Reading a nanobody interface on a GNAT acetyltransferase

The starting design is a nanobody (VHH) modelled against one face of a GNAT family N-acetyltransferase from Lactobacillaceae. All structures and binding changes here come from computation, not measurement.

Target: MEIKSSNSLESSVYKDALALRKEVFIMEQGVSLELEVAGEKGPLYFTGYLDELPVATARAFEEEPGVWHIQRVAVKKEHRGQGLASELLNGIEVSARDHKINTLTLGAQDQAQAFYKKLGYQVVGEGFMEAGIAHHRMDKSLLS

Starting design: EVQLVESGGGLVQAGGSLRLSCVASGITRPRYIMAWYRQPPGNERDWVATIQGRNTYYADSVKGRFTVSRDNAKNTLYLQMNSLEPEDTATYYCWDDGNRIWGQGTLVTVSS

Backbone model:
């Protein structure tokens, strides 16, 4: 899978990322387009491609100096179960090291913890509810 | 249950100032991305400002006049609006990115 990134809302990387999020979140959760595009300026967007077809996306923003927070991980329905989310997160990790980031963090749904643990993330702090789903913060140190 | 409640709107003369508040309940710290939107009468909702970690971002139409901030201990997002213009008349909405919700809004009317 080829992974491209951009922080420009005019880029094909962003436009492809937004299209994937609309498929996954609007069709599955009923979120209006206006609400889904809120807060789009700032993050670095990542889109994964198979033969120029966008199939996976995520975004990262600097939560604090040296800390990237990953959000909006989505894989095209027809391509799920093929390790594409892992490949995307590994690509984000490479990019984070190039940007001198020391820690990756995310809010993981509790049911997804085993997936992130296999990638080297660890649960941090107390659980919380977000969008009606139980979550924990999970961190991965890049200082090794 | 997560709820956002905006307040601080009202009628103000052009050139005046208002401070909007958005109190979040049922949300625990920290809120990483929160935003303000506004809906002018008869128009669609427009993005105004975002706070993202320690960074802030503004629409070109409000840069230098509006300041977004938050108090995580109080779960409150603020919008300080200075040098208000009639074009700033709108219902202002607060947005929480994590829960993908917004509140009921607070009306700001700027008279000439």
């Amino acid at each position: 899978m080829e992974i491209k990134s951009s922080n420009s809302l005019e880029s094909s990387v962003y436009k492809d990322a937004l299209a994937l999020r609309k498929e996954v979140f609007i069709m599955e959760q009923g979120v209006s387009l206006e609400l889904e595009v809120a807060g789009e300026k700032g993050p670095l967007y990542f889109t994964g491609y198979l033969d120029e077809l966008p199939v996976a996306t995520a975004r990262a923003f600097e939560e604090e100096p040296g800390v990237w927070h990953i959000q909006r991980v989505a894989v095209k329905k027809e391509h799920r179960g093929q390790g594409l989310a892992s490949e995307l997160l590994n690509g984000i990790e490479v990019s984070a090291r190039d940007h001198k980031i020391n820690t990756l963090t995310l809010g993981a749904q509790d049911q997804a913890q085993a997936f992130y643990k296999k990638l080297g993330y660890q649960v941090v702090g107390e659980g919380f509810m977000e969008a009606g789903i139980a979550h924990h913060r999970m961190d991965k140190s890049l200082l090794s | 249950e997560v709820q956002l409640v905006e307040s601080g709107g009202g009628l103000v003369q052009a050139g005046g100032s208002l401070r909007l508040s958005c109190v979040a309940s049922g949300i625990t710290r920290p809120r990483y991305i929160m935003a303000w939107y506004r809906q002018p009468p008869g128009n669609e909702r427009d993005w105004v400002a975002t706070i993202q970690g320690r960074n802030t971002y503004y629409a070109d139409s409000v840069k230098g006049r509006f300041t977004v901030s938050r108090d995580n201990a109080k779960n409150t997002l603020y919008l300080q609006m200075n040098s208000l213009e009639p074009e700033d008349t709108a219902t202002y909405y607060c947005w929480d990115d994590g829960n993908r919700i917004w509140g009921q809004g607070t009306l700001v009317t700027v008279s000439s």

Numbering runs sequentially along each chain, without an antibody scheme. The binder's CDR1 loop lies against target strands around Phe61, CDR2 covers the target's Lys41 to Pro43 loop, and CDR3 reaches target Arg59 and Arg72. Framework aromatics rest near target Ala38. Each candidate makes swaps in the working design, the best binder so far.

Candidate 1. Tyrosine 32 in CDR1 packs against target Phe61, Glu63 and His69 and hydrogen-bonds to Arg137; glycine 98 in CDR3 grazes target Glu130 and Ala131. Are tyrosine 32 to tryptophan and glycine 98 to glutamate likely to harm binding? Result: Yes, likely very harmful. No reliable pose emerges. Losing the tyrosine hydroxyl or placing an acid beside target Glu130 could be responsible.

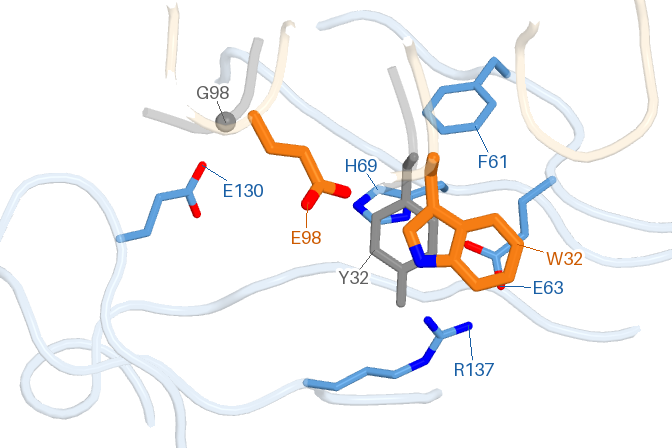
Tyrosine 32 to tryptophan and glycine 98 to glutamate near target Phe61, Glu130 and Arg137, with old side chains gray, new ones orange and target residues blue. Dashes in these pictures mark polar contacts in a single prediction; a bond that most other predictions lack is treated as absent in the text.

Candidate 2. In CDR2, glycine 53 skims target Phe61, Glu62 and Glu63, and tyrosine 57 rests on target Gly42. Which way does binding move with glycine 53 to proline and tyrosine 57 to leucine? Result: Downward, in the prediction. Pro53 packs against target Phe61 and Glu63, and Leu57 against Lys41, but binder Gln52 loses target Pro43 and Phe61. The new contacts may unsettle the loop.

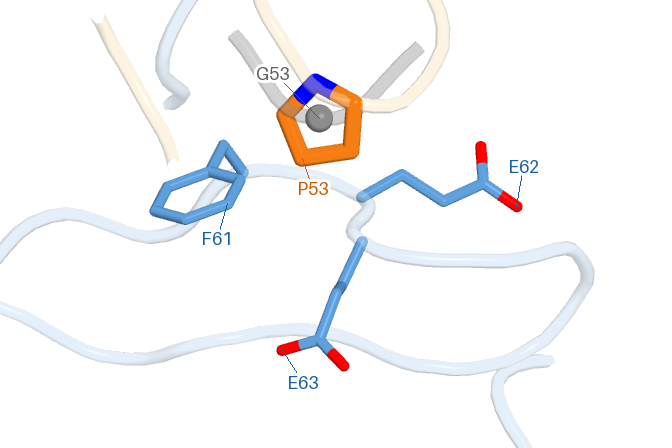
Glycine 53 to proline beside target Phe61, Glu62 and Glu63.

Candidate 3. Isoleucine 33 in CDR1 leans on target Phe61, which glycine 53 only brushes. Do isoleucine 33 to leucine and glycine 53 to tyrosine help, hurt or do neither? Result: They are predicted to hurt badly, leaving no dependable pose. A ring may not fit at 53, though leucine's different branching could also matter.

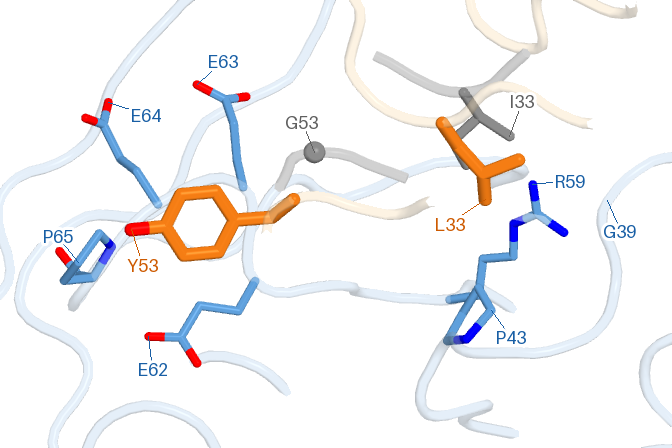
Glycine 53 to tyrosine and isoleucine 33 to leucine near target Arg59, Glu62 and Glu63.

Candidate 4. In CDR2, glutamine 52 hydrogen-bonds to the target's Lys41 backbone and packs against Gly42, Pro43 and Phe61; asparagine 55 just reaches target Glu62. Is binding worse with glutamine 52 to methionine and asparagine 55 to arginine? Result: No, it is predicted to be better, and this becomes the working design. Met52 drops the hydrogen bond but keeps the packing, while Arg55 forms a salt bridge with target Glu62. A greasy side chain on a nonpolar patch and a new charge pair could both contribute.

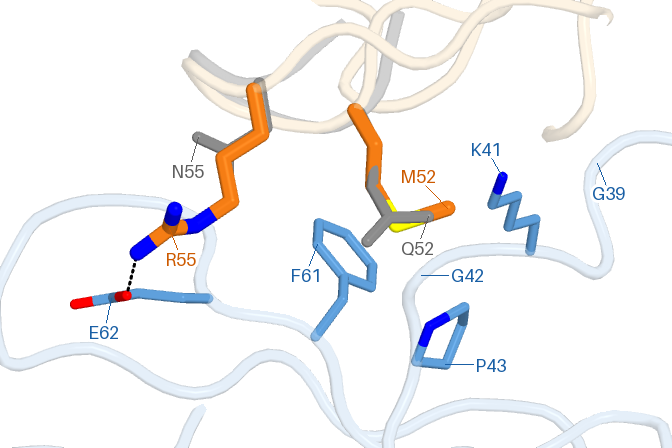
Glutamine 52 to methionine and asparagine 55 to arginine near target Pro43, Phe61 and Glu62.

Candidate 5. Glycine 53 lies lightly against target Phe61 to Glu63, and glycine 98 against target Glu130 and Ala131. Are glycine 53 to phenylalanine and glycine 98 to serine likely to be harmful? Result: Yes, likely severely so. The model finds no convincing pose. Either site may need glycine's small size or backbone freedom.

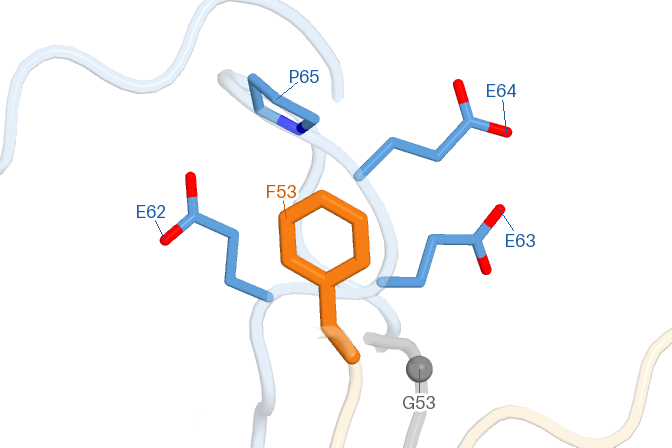
Glycine 53 to phenylalanine beside target Glu62 to Pro65.

Candidate 6. In CDR3, aspartate 97 salt-bridges target Arg59 and Arg72 and hydrogen-bonds to Gln71. Arginine 100 touches target Val31 and pairs with Glu36, but sits near positively charged Arg72. Where does binding go with aspartate 97 to glutamate and arginine 100 to histidine? Result: Predicted binding stays about flat, so the working design stands. Glu97 keeps both bridges but loses the hydrogen bond, and His100 only grazes target Arg72. Lost contacts and eased repulsion may cancel.

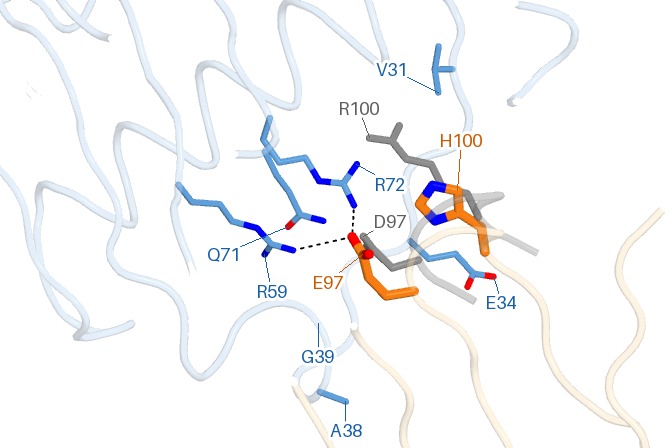
Aspartate 97 to glutamate and arginine 100 to histidine near target Arg59, Gln71 and Arg72.

Candidate 7. Arginine 55 pairs with target Glu62, and tyrosine 57 now packs against target Lys41 and Gly42. How do arginine 55 to asparagine and tyrosine 57 to lysine rate? Result: They hurt predicted binding greatly. Both new residues make only glancing contact. The salt bridge and ring packing disappear together, and Lys57 may also repel target Lys41.

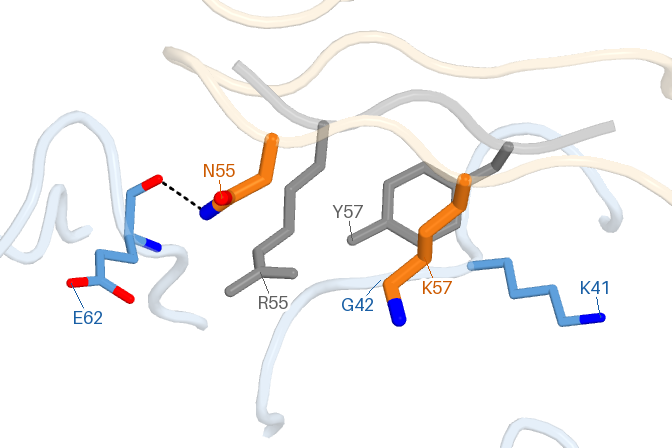
Tyrosine 57 to lysine and arginine 55 to asparagine near target Lys41, Gly42 and Glu62.

Candidate 8. Tyrosine 32 contacts target Phe61, Glu63, His69 and Arg137, while tyrosine 57 covers target Lys41 and Gly42. Is binding worse with tyrosine 32 to serine and tyrosine 57 to leucine? Result: Yes, worse as modelled. Ser32 holds no lasting contact, Leu57 hardly reaches the target, and binder Arg55 loses its bridge. Smaller side chains probably cannot cover what the rings did.

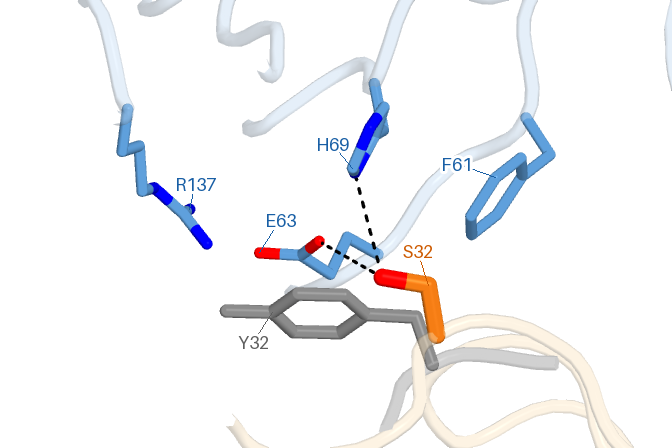
Tyrosine 32 to serine near target Phe61, Glu63, His69 and Arg137.

Candidate 9. In the working design, arginine 29 of CDR1 packs against target Phe128 and pairs with Glu130; glycine 53 skims target Phe61 to Glu63. Are arginine 29 to serine and glycine 53 to threonine likely to do harm? Result: Yes, likely harmful. Ser29 touches both old partners without a salt bridge, and binder Thr28 and Pro30 gain contacts nearby. Thr53 adds little, while binder Arg54 loses a bridge to target Glu64, suggesting a disturbed CDR2.

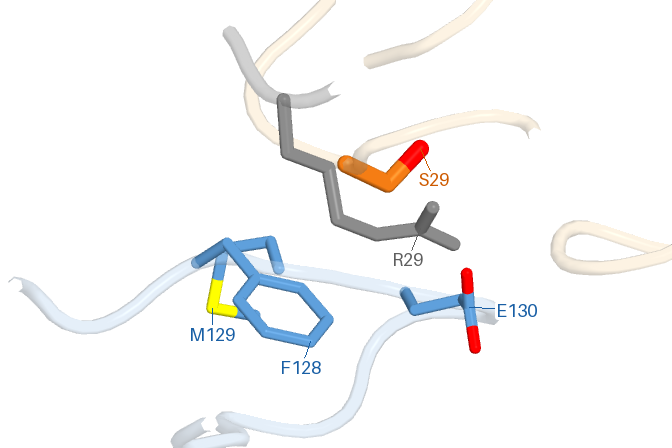
Arginine 29 to serine near target Phe128, Met129 and Glu130, with the old binder laid onto the new pose.

Candidate 10. Arginine 29 meets target Phe128 and Glu130, while arginine 100 meets target Val31 and Glu36, close to Arg72. Which way does binding move with arginine 29 to serine and arginine 100 to threonine? Result: Upward, by prediction, and both swaps enter the working design. Ser29 packs against its old partners, binder Thr28 hydrogen-bonds to the target's Met129 backbone, and Pro30 settles on target Phe128. Thr100 only brushes target Leu33 and Arg72, plausibly relieving repulsion. Candidate 9 shares Ser29 and those CDR1 gains, so the difference points to keeping Gly53, gaining Thr100, or both.

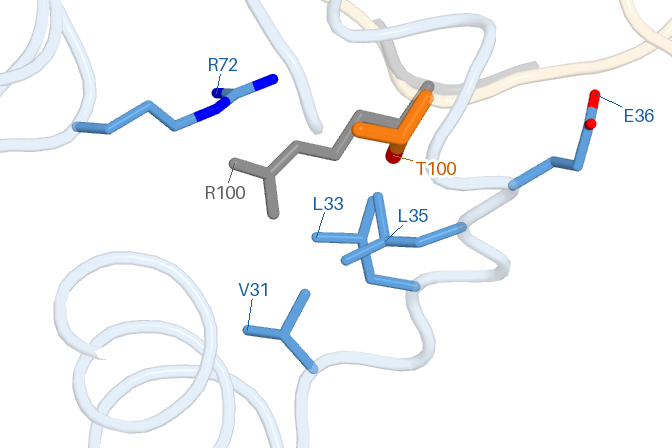
Arginine 100 to threonine near target Leu33, Glu36 and Arg72.

Candidate 11. Proline 30 rests on target Phe128, and arginine 54 in CDR2 hovers by target Glu62 to Pro65. Do proline 30 to methionine and arginine 54 to lysine help, hurt or do neither? Result: They are expected to hurt heavily. Lys54 packs against target Glu64, but Met30 finds no stable partner. Proline's rigidity may help hold CDR1 against the target.

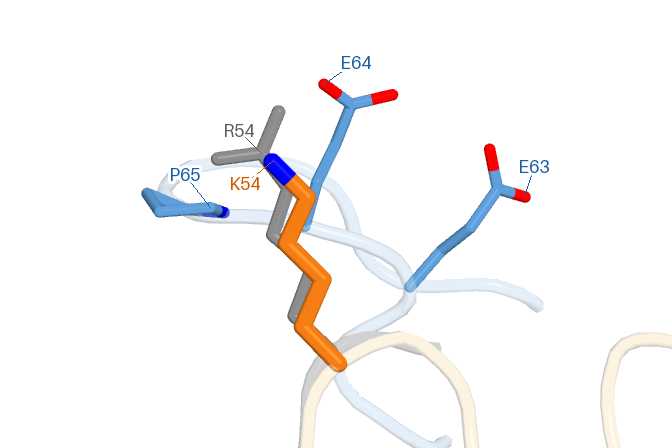
Arginine 54 to lysine near target Glu63, Glu64 and Pro65.

Candidate 12. Glycine 53 grazes target Phe61 to Glu63, and arginine 55 bridges to Glu62. Is binding worse with glycine 53 to aspartate and arginine 55 to serine? Result: Yes, predicted to be far worse, with no trustworthy pose. Adding an acid while removing a positive charge probably suits this run of target glutamates poorly.

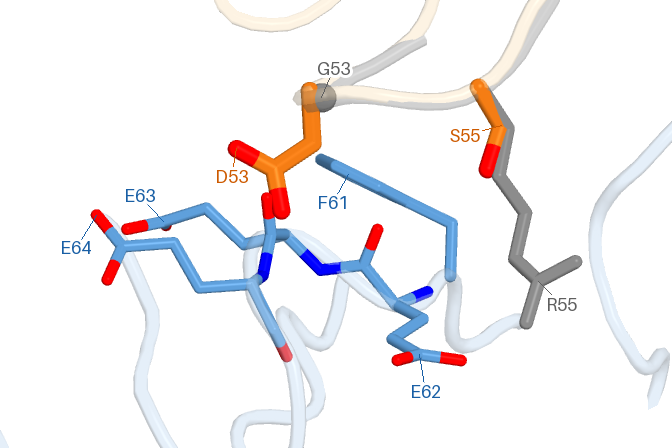
Glycine 53 to aspartate and arginine 55 to serine near target Phe61 to Glu64, overlaid on the earlier design's pose.

Candidate 13. Arginine 55 pairs with target Glu62; asparagine 99 in CDR3 packs against target Glu130 and hydrogen-bonds to the Ala131 backbone. Are arginine 55 to glutamate and asparagine 99 to lysine likely to be harmful? Result: Yes, likely very harmful. Neither new residue keeps a consistent contact. Glu55 presumably repels target Glu62, and Lys99 gains no bridge despite nearby Glu130.

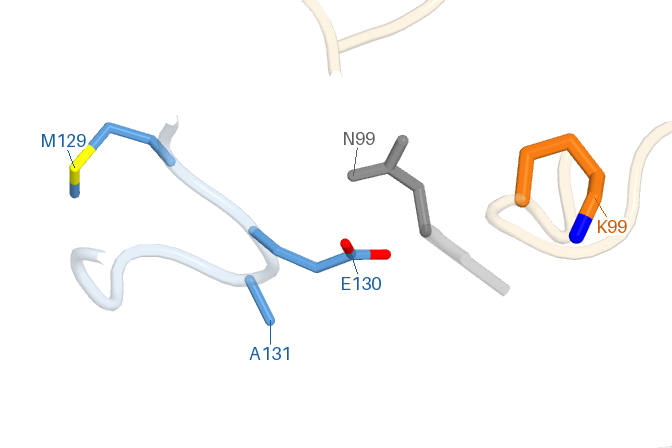
Asparagine 99 to lysine near target Met129, Glu130 and Ala131.

Candidate 14. Isoleucine 33 packs against target Phe61, and glycine 53 lies just beside it. Where does binding go with isoleucine 33 to serine and glycine 53 to proline? Result: Sharply downward in the model, which settles on no firm pose. Serine offers little nonpolar surface to target Phe61, and proline may strain CDR2.

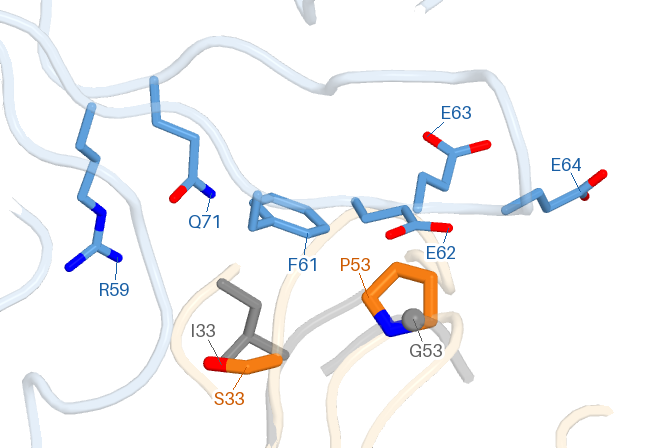
Isoleucine 33 to serine and glycine 53 to proline near target Arg59, Phe61 and Glu63, overlaid on the earlier design's pose.

Candidate 15. Tyrosine 32 and isoleucine 33 share target Phe61, with the tyrosine also reaching Glu63, His69 and Arg137. How do tyrosine 32 to aspartate and isoleucine 33 to leucine rate? Result: They hurt predicted binding severely, and the pose is uncertain. Losing the ring and placing an acid near target Glu63 are plausible causes; leucine's share is unknown.

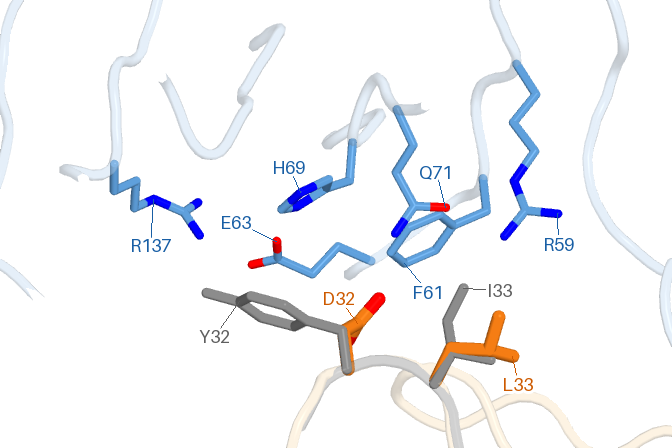
Isoleucine 33 to leucine and tyrosine 32 to aspartate near target Phe61, Glu63 and Arg137, overlaid on the earlier design's pose.

Candidate 16. Arginine 54 skirts target Glu62 to Pro65, and aspartate 97 engages target Arg59, Gln71 and Arg72. Is binding worse with arginine 54 to glutamate and aspartate 97 to leucine? Result: Yes, much worse as computed, with no reliable pose. Leucine cannot form salt bridges, and Glu54 would probably face other acids.

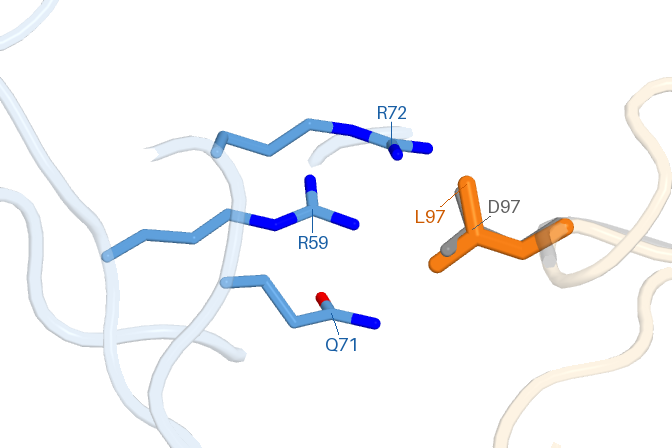
Aspartate 97 to leucine near target Arg59, Gln71 and Arg72, overlaid on the earlier design's pose.

Candidate 17. Serine 29 sits against target Phe128 and Glu130, and tyrosine 57 against target Lys41 and Gly42. Are serine 29 to threonine and tyrosine 57 to glycine likely to harm binding? Result: Yes, likely a great deal. No credible pose remains. Removing the ring seems the likelier cause, since every candidate replacing Tyr57 fares worse, but threonine is not tested alone.

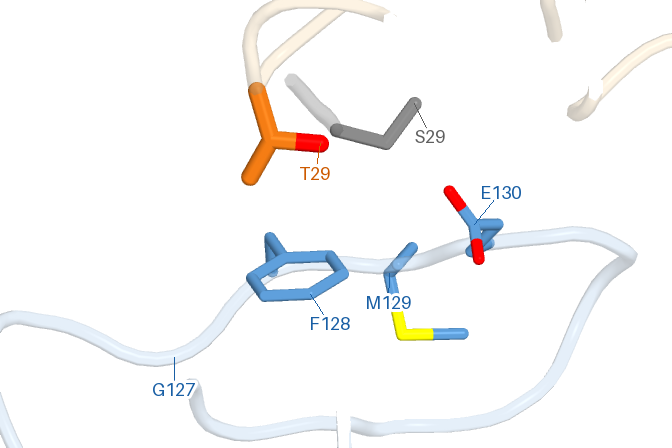
Serine 29 to threonine near target Gly127 to Glu130, overlaid on the earlier design's pose.

The best design overall is candidate 10, carrying Ser29, Met52, Arg55 and Thr100. Its interface is confidently modelled, and it is predicted to bind far better than the start.

Final design: EVQLVESGGGLVQAGGSLRLSCVASGITSPRYIMAWYRQPPGNERDWVATIMGRRTYYADSVKGRFTVSRDNAKNTLYLQMNSLEPEDTATYYCWDDGNTIWGQGTLVTVSS

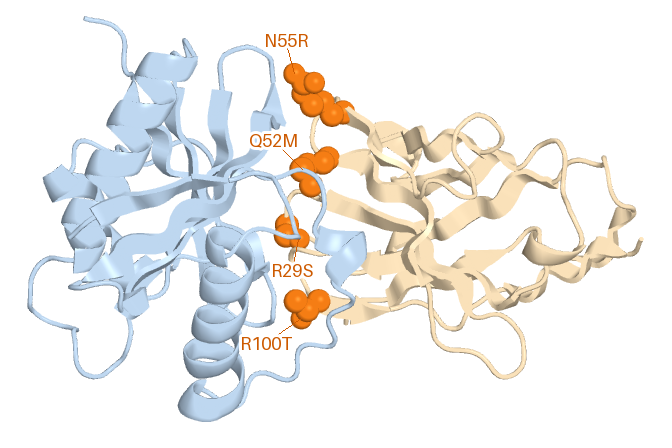
The final complex, with the target pale blue, the binder pale orange and side chains that differ from the start as orange spheres.

What does this target want? Swaps come in pairs, so single-position preferences are inferences. The predictions favor binder Tyr32, Ile33 and Met52 packed around target Phe61, with the Tyr57 ring over target Lys41 and Gly42. They favor matched charges: an acid at binder 97 for target Arg59 and Arg72, and arginine at 55 for target Glu62. Along the target's Phe128 to Ala131 stretch, binder Pro30 and Asn99 supply packing and a backbone hydrogen bond, and serine suffices at 29. A small, uncharged residue appears to suit binder 100, near target Arg72.

The predictions argue against replacing binder Gly53 or Gly98, despite their faint contacts, against trading away the tyrosine rings at 32 and 57, and against placing acids opposite target Glu62 to Glu64.